A phenylalanine on a loop, set among helices rich in acidic residues, marks the binding site on the histidine-containing phosphotransfer protein of Asparagus officinalis. All structures here are modelled, and every verdict on binding is a prediction from a computed interface, not a measurement.

Target: MESASLKAELEANLEYMIEEKLVNECYLDVGSLQSPACSNIFDQSLSDAYEESVELMNKLNELFSNNADLDYPEIEDAASKLHMCMARIGSEKMSHAATVLRHFAWLSNKERCLNAFAEVRQKYNTLQSDLERVVELFDLIMKAEAEGK

Starting binder: SKKETAKQLKSIEKMIAKLISLLKSIASSENGIDLSDVDVDVNNPDDVIEFIRKVRSKLSKQSGKIFLLIFFLMIALILQEAMQEKLKEEEAKQ

Predicted starting complex, target first:
């Protein structure tokens, strides 16, 4: 087990998240921290936004659990809140997907809502999986370094 | 430059301090766990790593807030190590 190989994978994962616009580069890049746009970006509202996004995804999963009768006003409201949470986190891909879902819920278009929510779910699962892998790699690196690798 | 690298390192130190403060606040306000007695030297990575372990151990059913803050604290440690190494290299060239 070699820490250098694990660190290379971690760096590649972080670069992927930035390139795919899954997370704002302000959070992952030291050069960006010096920008006035990134000043004081870490506060309670960031963690609040992420926790709310988890709750909103659970609500959306429930709202879509019965494909026969979509509650368009509730879907629109949840998608609007999800858009704002993802914008706070800096996830442009999630923010865009939530906006598309909101739009078709506003139009009460069943087929397009189903398709838009599938995109929201896929992108959100990718975001969570990428975050979890980074945490796992960190743990593996710390273990490898403690063992002198 | 050496001055630029030192400014970046100070920015990372502020990030680490802020994340630790937020984690302590959430542990107290939402989970009833007092971490105020845990003294963390933000310039000592081993202290920060031990803090992360303590939070994860005491908050076994982590909320999304705690997960995300730990994620960013881990990132900050990685960035801190990189900047400390870069500063050492720049000092060696003088």
């Amino acid at each position: 087990m070699e820490s250098a190989s694990l660190k290379a994978e971690l760096e590649a994962n972080l670069e992927y998240m930035i390139e795919e616009k899954l997370v704002n580069e302000c959070y992952l890049d030291v050069g960006s921290l010096q920008s006035p746009a990134c000043s004081n970006i870490f506060d309670q509202s960031l963690s609040d936004a992420y926790e709310e996004s988890v709750e909103l995804m659970n609500k959306l999963n429930e709202l879509f659990s019965n494909n026969a009768d979509l509650d368009y006003p509730e879907i629109e409201d949840a998608a609007s809140k999800l858009h704002m949470c993802m914008a706070r986190i800096g996830s442009e891909k999630m923010s865009h997907a939530a906006t598309v879902l909101r739009h078709f819920a506003w139009l009460s278009n069943k087929e397009r809502c189903l398709n838009a929510f599938a995109e929201v779910r896929q992108k959100y699962n990718t975001l969570q999986s990428d975050l979890e892998r980074v945490v796992e790699l960190f743990d593996l690196i710390m273990k490898a370094e403690a063992e002198g690798k | 430059s050496k001055k630029e690298t030192a400014k970046q390192l100070k920015s990372i130190e502020k990030m680490i301090a802020k994340l630790i403060s937020l984690l302590k606040s959430i542990a107290s306000s939402e989970n009833g766990i007092d971490l105020s007695d845990v003294d963390v030297d933000v310039n000592n990575p081993d202290d920060v790593i031990e803090f992360i372990r303590k939070v994860r151990s005491k908050l076994s059913k982590q909320s999304g807030k705690i997960f995300l803050l730990i994620f960013f604290l881990m990132i900050a440690l990685i960035l801190q190590e990189a900047m400390q190494e870069k500063l050492k290299e720049e000092e060696a060239k003088q």

That phenylalanine is the target's Phe42. Every mutation is in the binder, a 94-residue helical miniprotein, and each trial builds on and is compared with the best design so far.

Q: What follows from isoleucine in place of Met15, phenylalanine in place of Ile52, and leucine in place of both Met74 and Met83?

A: The set is predicted to be strongly deleterious and is dropped. The methionines lay against target Phe42, Val135, Phe138 and Val30, while Ile52 had no stable partner. Branched replacements may fit less readily, but the variant has no reliable placement, so no single mutation can be blamed.

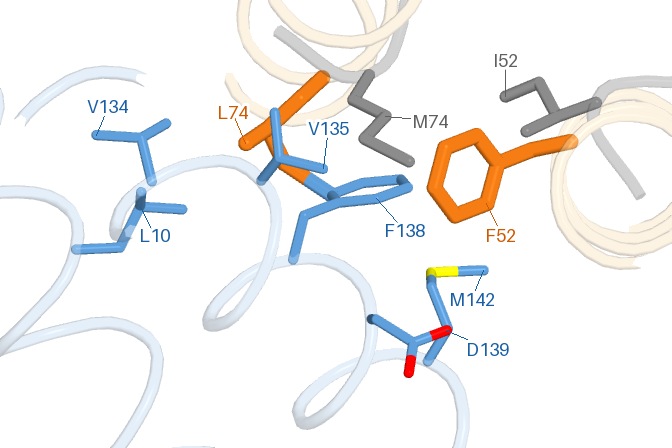
Leucine replacing Met74 and phenylalanine replacing Ile52 near target Val135, Phe138 and Met142, with old side chains gray, new ones orange and target residues blue. Only one of the repeated predictions is pictured each time, with dashes for its possible hydrogen bonds; the text follows the consensus of the predictions, so the two can differ.

Q: What about phenylalanine in place of Leu68?

A: It is predicted to be deleterious, so leucine stays. The ring keeps this third-helix position's contacts with target Leu46 and Tyr50 and adds Ser47, while binder Lys18 loses target Phe42. The contacts do not clearly explain the decline.

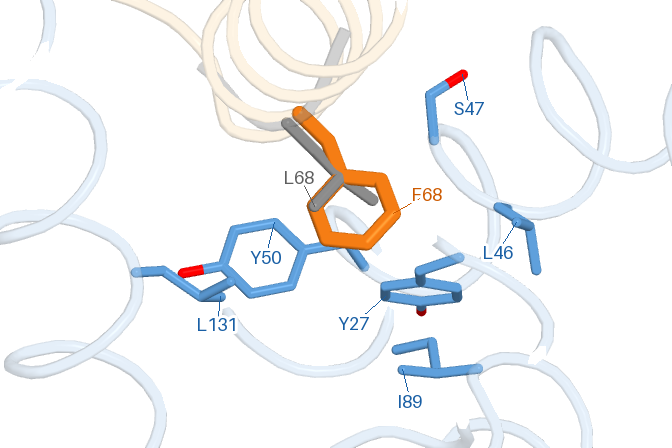
Phenylalanine replacing Leu68 near target Leu46, Ser47 and Tyr50.

Q: How does the binder fare with phenylalanine in place of Ile12, isoleucine in place of Gly64, tyrosine in place of Phe72 and valine in place of Leu77?

A: The combination is predicted to be highly deleterious and is discarded. Phe72 sat against target Tyr27, Phe42 and Leu46, and Gly64's backbone hydrogen-bonded to target Glu51. Crowding at either spot is plausible, but no dependable complex emerges to show it.

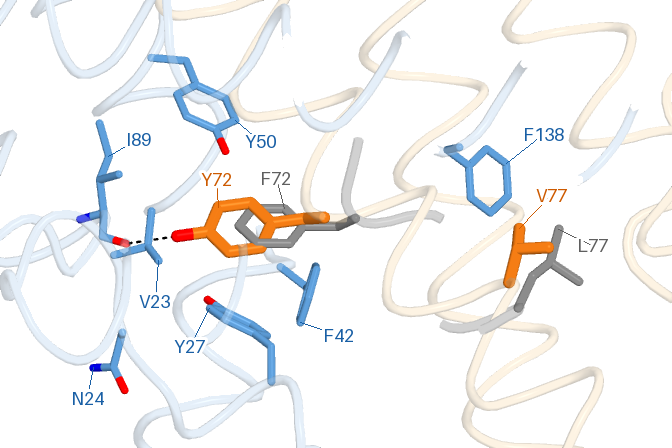
Tyrosine replacing Phe72 and valine replacing Leu77, with target Tyr27, Phe42 and Phe138.

Q: What does glutamate in place of Lys65 do?

A: This mutation alone is predicted to be severely deleterious, and lysine stays. At the start of the third helix, Lys65 formed a salt bridge with target Asp48 and lay against Ser47 and Glu51. Reversing its charge probably turns attraction into repulsion, and the binder finds no convincing position.

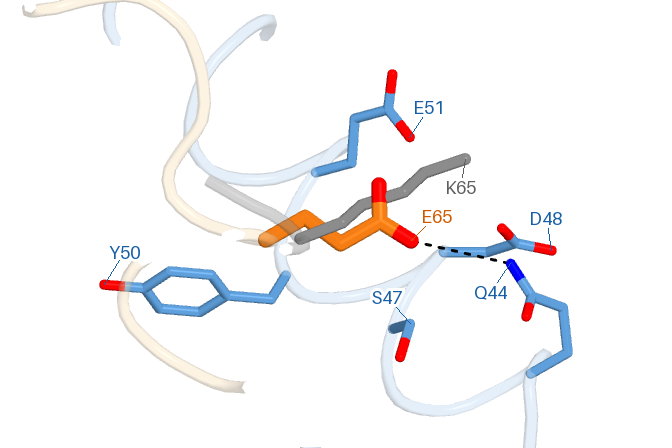
Glutamate replacing Lys65 near target Ser47, Asp48 and Glu51.

Q: What comes of glutamine in place of Lys18, proline in place of both Gln62 and Gly64, and arginine in place of Phe67?

A: Together they are predicted to be very deleterious, and none is kept. Phe67 covered target Leu131, Glu132 and Val135, a largely nonpolar patch that may suit arginine poorly. Proline at 62 could also distort the second helix. With the complex uncertain, both ideas remain conjecture.

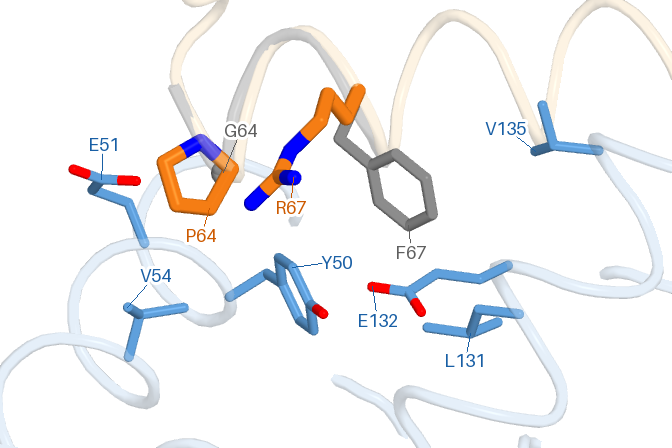
Arginine replacing Phe67 and proline replacing Gly64, overlaid on the earlier design's pose near target Glu51, Leu131 and Val135.

Q: What happens with valine in place of Ile12, arginine in place of Leu19, methionine in place of Ile26 and phenylalanine in place of Leu68?

A: This group is predicted to be strongly deleterious and is set aside. On the first helix, Ile12 met target Val30 and Leu19 met target Phe42. Shrinking one and charging the other might weaken that nonpolar face, though no trustworthy arrangement is available to check.

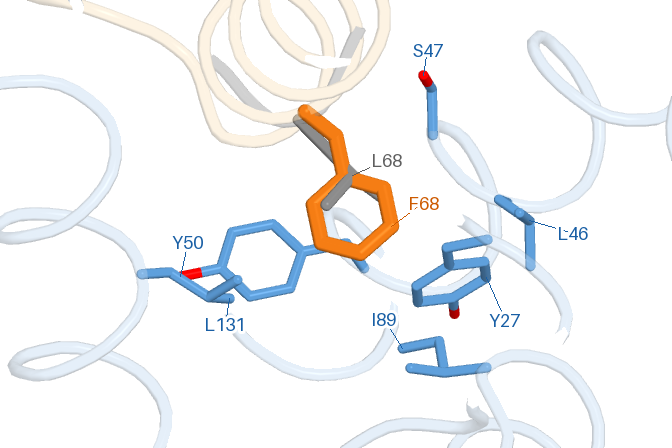
Phenylalanine replacing Leu68, with target Tyr27, Leu46 and Tyr50.

Q: What results from tryptophan in place of Leu22, phenylalanine in place of Ile52, serine in place of Arg53 and glutamine in place of Phe72?

A: The set is predicted to be strongly beneficial, and all four are carried forward. Gln72 gives up the old ring's contacts with target Tyr27 and Leu46, stays against Phe42, and hydrogen-bonds to the backbone of Ile41 and Asp43. Loops often leave backbone groups free for such an amide.

Phe52, on the second helix, now reaches target Phe138, Asp139 and Met142, and Trp22 adds target Gln44 to its contact with Asp43. Ser53 has no regular partner, and binder Arg56 loses its salt bridge to target Asp139. The gain cannot be assigned to one mutation.

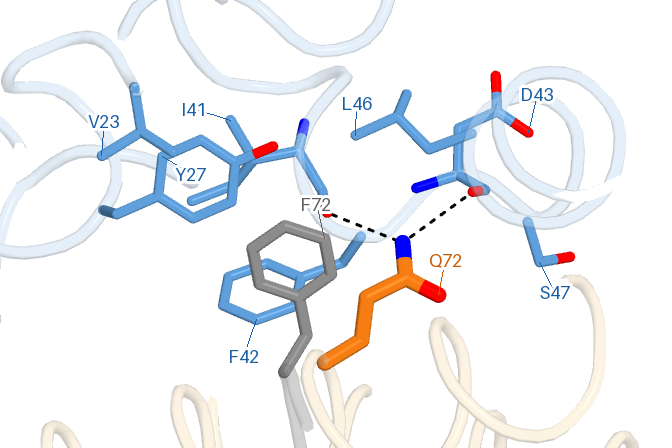
Glutamine replacing Phe72 beside target Ile41, Phe42 and Asp43.

Q: What is the effect of glutamine in place of Glu30?

A: It is predicted to be beneficial and is kept. Glu30, on the first helix, lay near the like-charged target Glu51. Glutamine makes no lasting contact, so relief of repulsion is the likely reason. Binder Arg56 also regains its salt bridge to target Asp139.

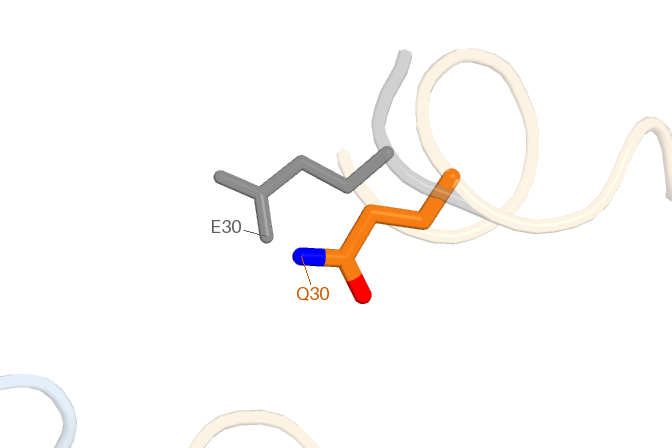
Glutamine replacing Glu30, with no target residue near enough to draw.

Q: How about alanine in place of Lys93?

A: This is predicted to be neutral and is not adopted. At the far end of the third helix, neither side chain engages the target.

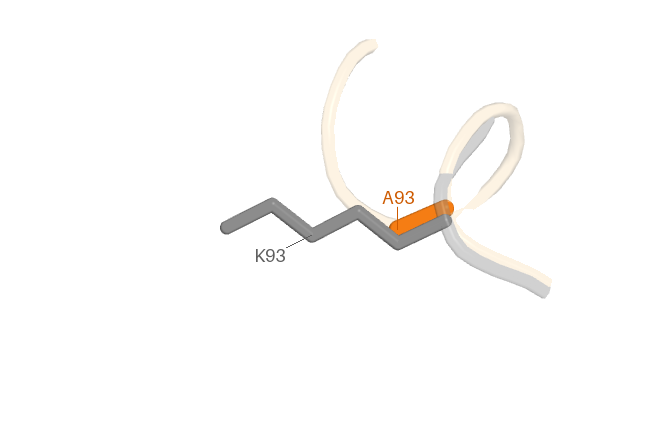
Alanine replacing Lys93, with no target residue within drawing range.

Q: What does phenylalanine in place of Leu68 do in the current design?

A: Here it is predicted to be neutral, and leucine remains. The ring adds target Ile89 to Leu46, Ser47 and Tyr50, but binder Arg56 loses its salt bridge to target Asp139. These may offset each other, and the earlier decline suggests that context matters.

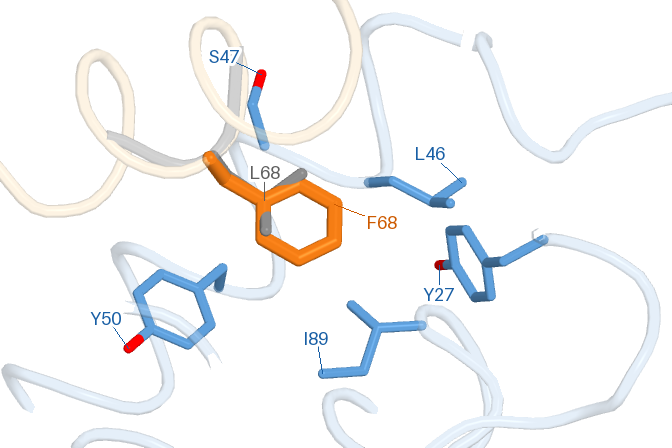
Phenylalanine replacing Leu68 near target Leu46, Tyr50 and Ile89.

Q: What follows from leucine in place of Gly64, threonine in place of Met74, arginine in place of Ile75 and phenylalanine in place of Ala76?

A: They are predicted to be severely deleterious and are dropped. Met74 rested on target Val134, Val135 and Phe138, Ile75 on Tyr27 and Phe42, and Ala76 on Phe42. Polarity and bulk could disrupt this nonpolar core, but the variant cannot be placed with confidence.

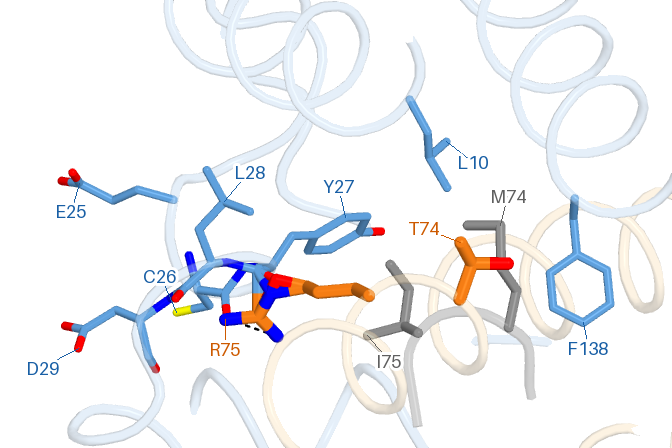
Arginine replacing Ile75 and threonine replacing Met74, with target Tyr27, Leu28 and Phe138.

Q: What happens with proline in place of Ser11, phenylalanine in place of Leu19, and lysine in place of both Ser63 and Leu77?

A: The set is predicted to be highly deleterious and is left behind. Leu77 lay against target Phe138, while the other three only grazed the target. Proline may kink the first helix, or lysine may suit the aromatic contact poorly; the modelled complex is too uncertain to say.

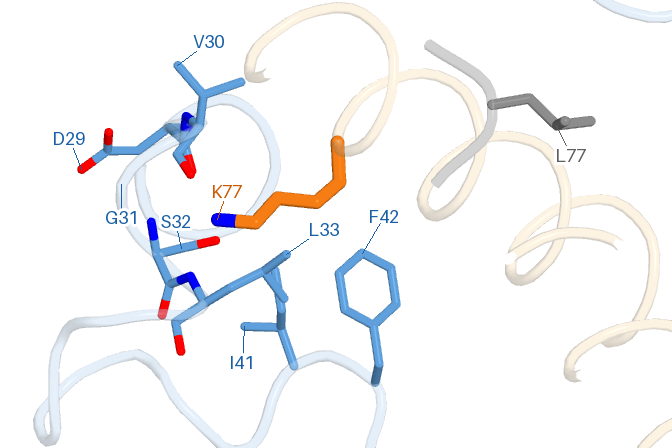
Lysine replacing Leu77, overlaid on the earlier design's pose, with target Val30, Leu33 and Phe42.

Q: How does the binder fare with tyrosine in place of both Arg56 and Gln72, and valine in place of both Phe67 and Ile75?

A: This variant is predicted to be strongly deleterious, gives no credible complex and is discarded. It removes the charge that paired with target Asp139 and the amide that held the target's loop, and shrinks two nonpolar side chains. Any of these could contribute.

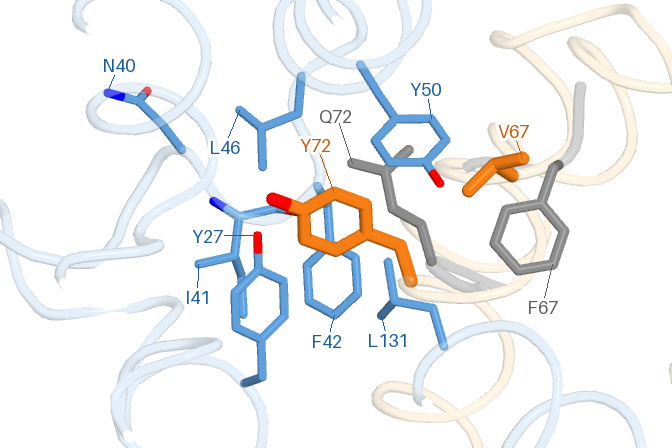
Tyrosine replacing Gln72 and valine replacing Phe67, overlaid on the earlier design's pose, with target Ile41, Phe42 and Tyr50.

Q: What about arginine in place of Lys86?

A: The mutation is predicted to be neutral and is not kept. Lysine had no stable contact, and arginine merely brushes target Val30.

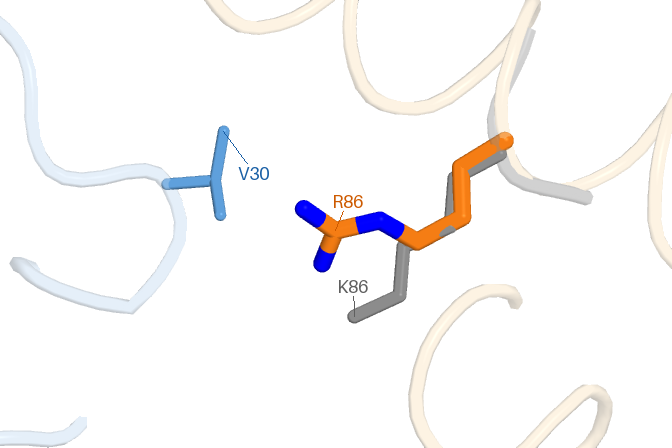
Arginine replacing Lys86 near target Val30.

Q: What results from isoleucine in place of Met15, proline in place of Gly64, phenylalanine in place of Leu68 and lysine in place of Leu79?

A: The combination is predicted to be beneficial, and all four are kept. Lys79 trades contacts with target Leu28 and Val30 for hydrogen bonds to the backbone of Cys26 and Asp29, while still touching Phe42. Pro64 exchanges a backbone hydrogen bond for packing against target Tyr50, Glu51 and Val54; a helix's first turn often accommodates proline.

Phe68 again reaches target Ile89, and Ile15 stays on target Phe42. These two and Pro64 all appeared in rejected sets, so a group's result says little about each member. None earns the credit alone here.

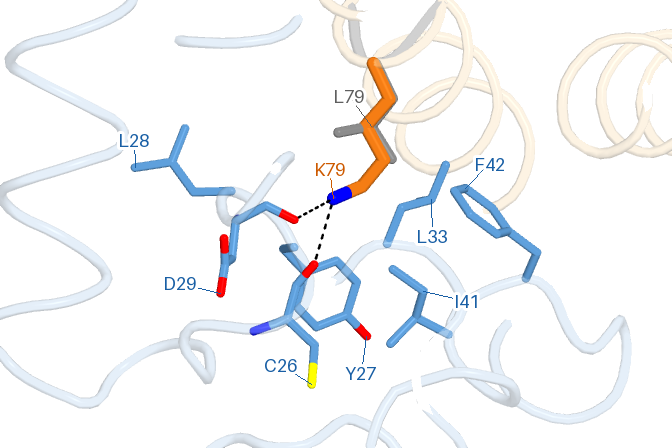
Lysine replacing Leu79 near target Cys26, Asp29 and Phe42.

This design is the best overall, predicted to bind far better than the start: SKKETAKQLKSIEKIIAKLISWLKSIASSQNGIDLSDVDVDVNNPDDVIEFFSKVRSKLSKQSPKIFFLIFQLMIALIKQEAMQEKLKEEEAKQ

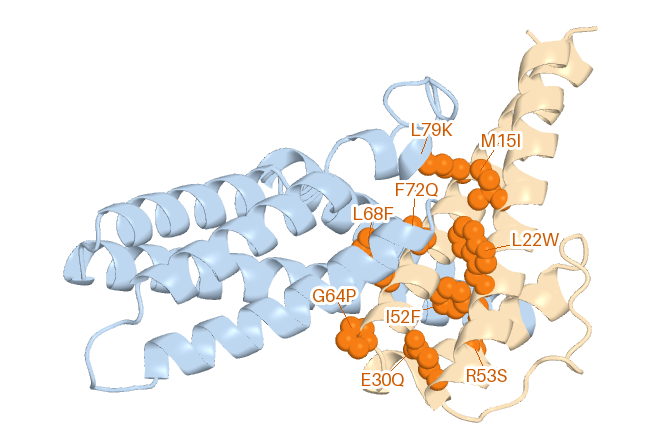
The final complex, with the target pale blue, the binder pale orange and side chains that differ from the start as orange spheres.

The predictions favor a nonpolar core on the binder's third helix: Phe67, Phe71 and Met74 over the target's Leu131, Val134 and Val135 patch, leucine or phenylalanine at 68 against Leu46 and Tyr50, and Ile75 against Tyr27 and Phe42. Binder Phe52, Leu77 and Ile78 cover target Phe138.

Along the target's loops, the favored design uses hydrogen-bond donors, Gln72 and Lys79, although neither was tested alone. Positive side chains, Lys65 and Arg56, pair with target Asp48 and Asp139. The clearest thing to avoid is negative charge at binder positions 30 and 65, near target Glu51 and Asp48. More tentatively, the predictions disfavor charged or smaller side chains in the nonpolar core.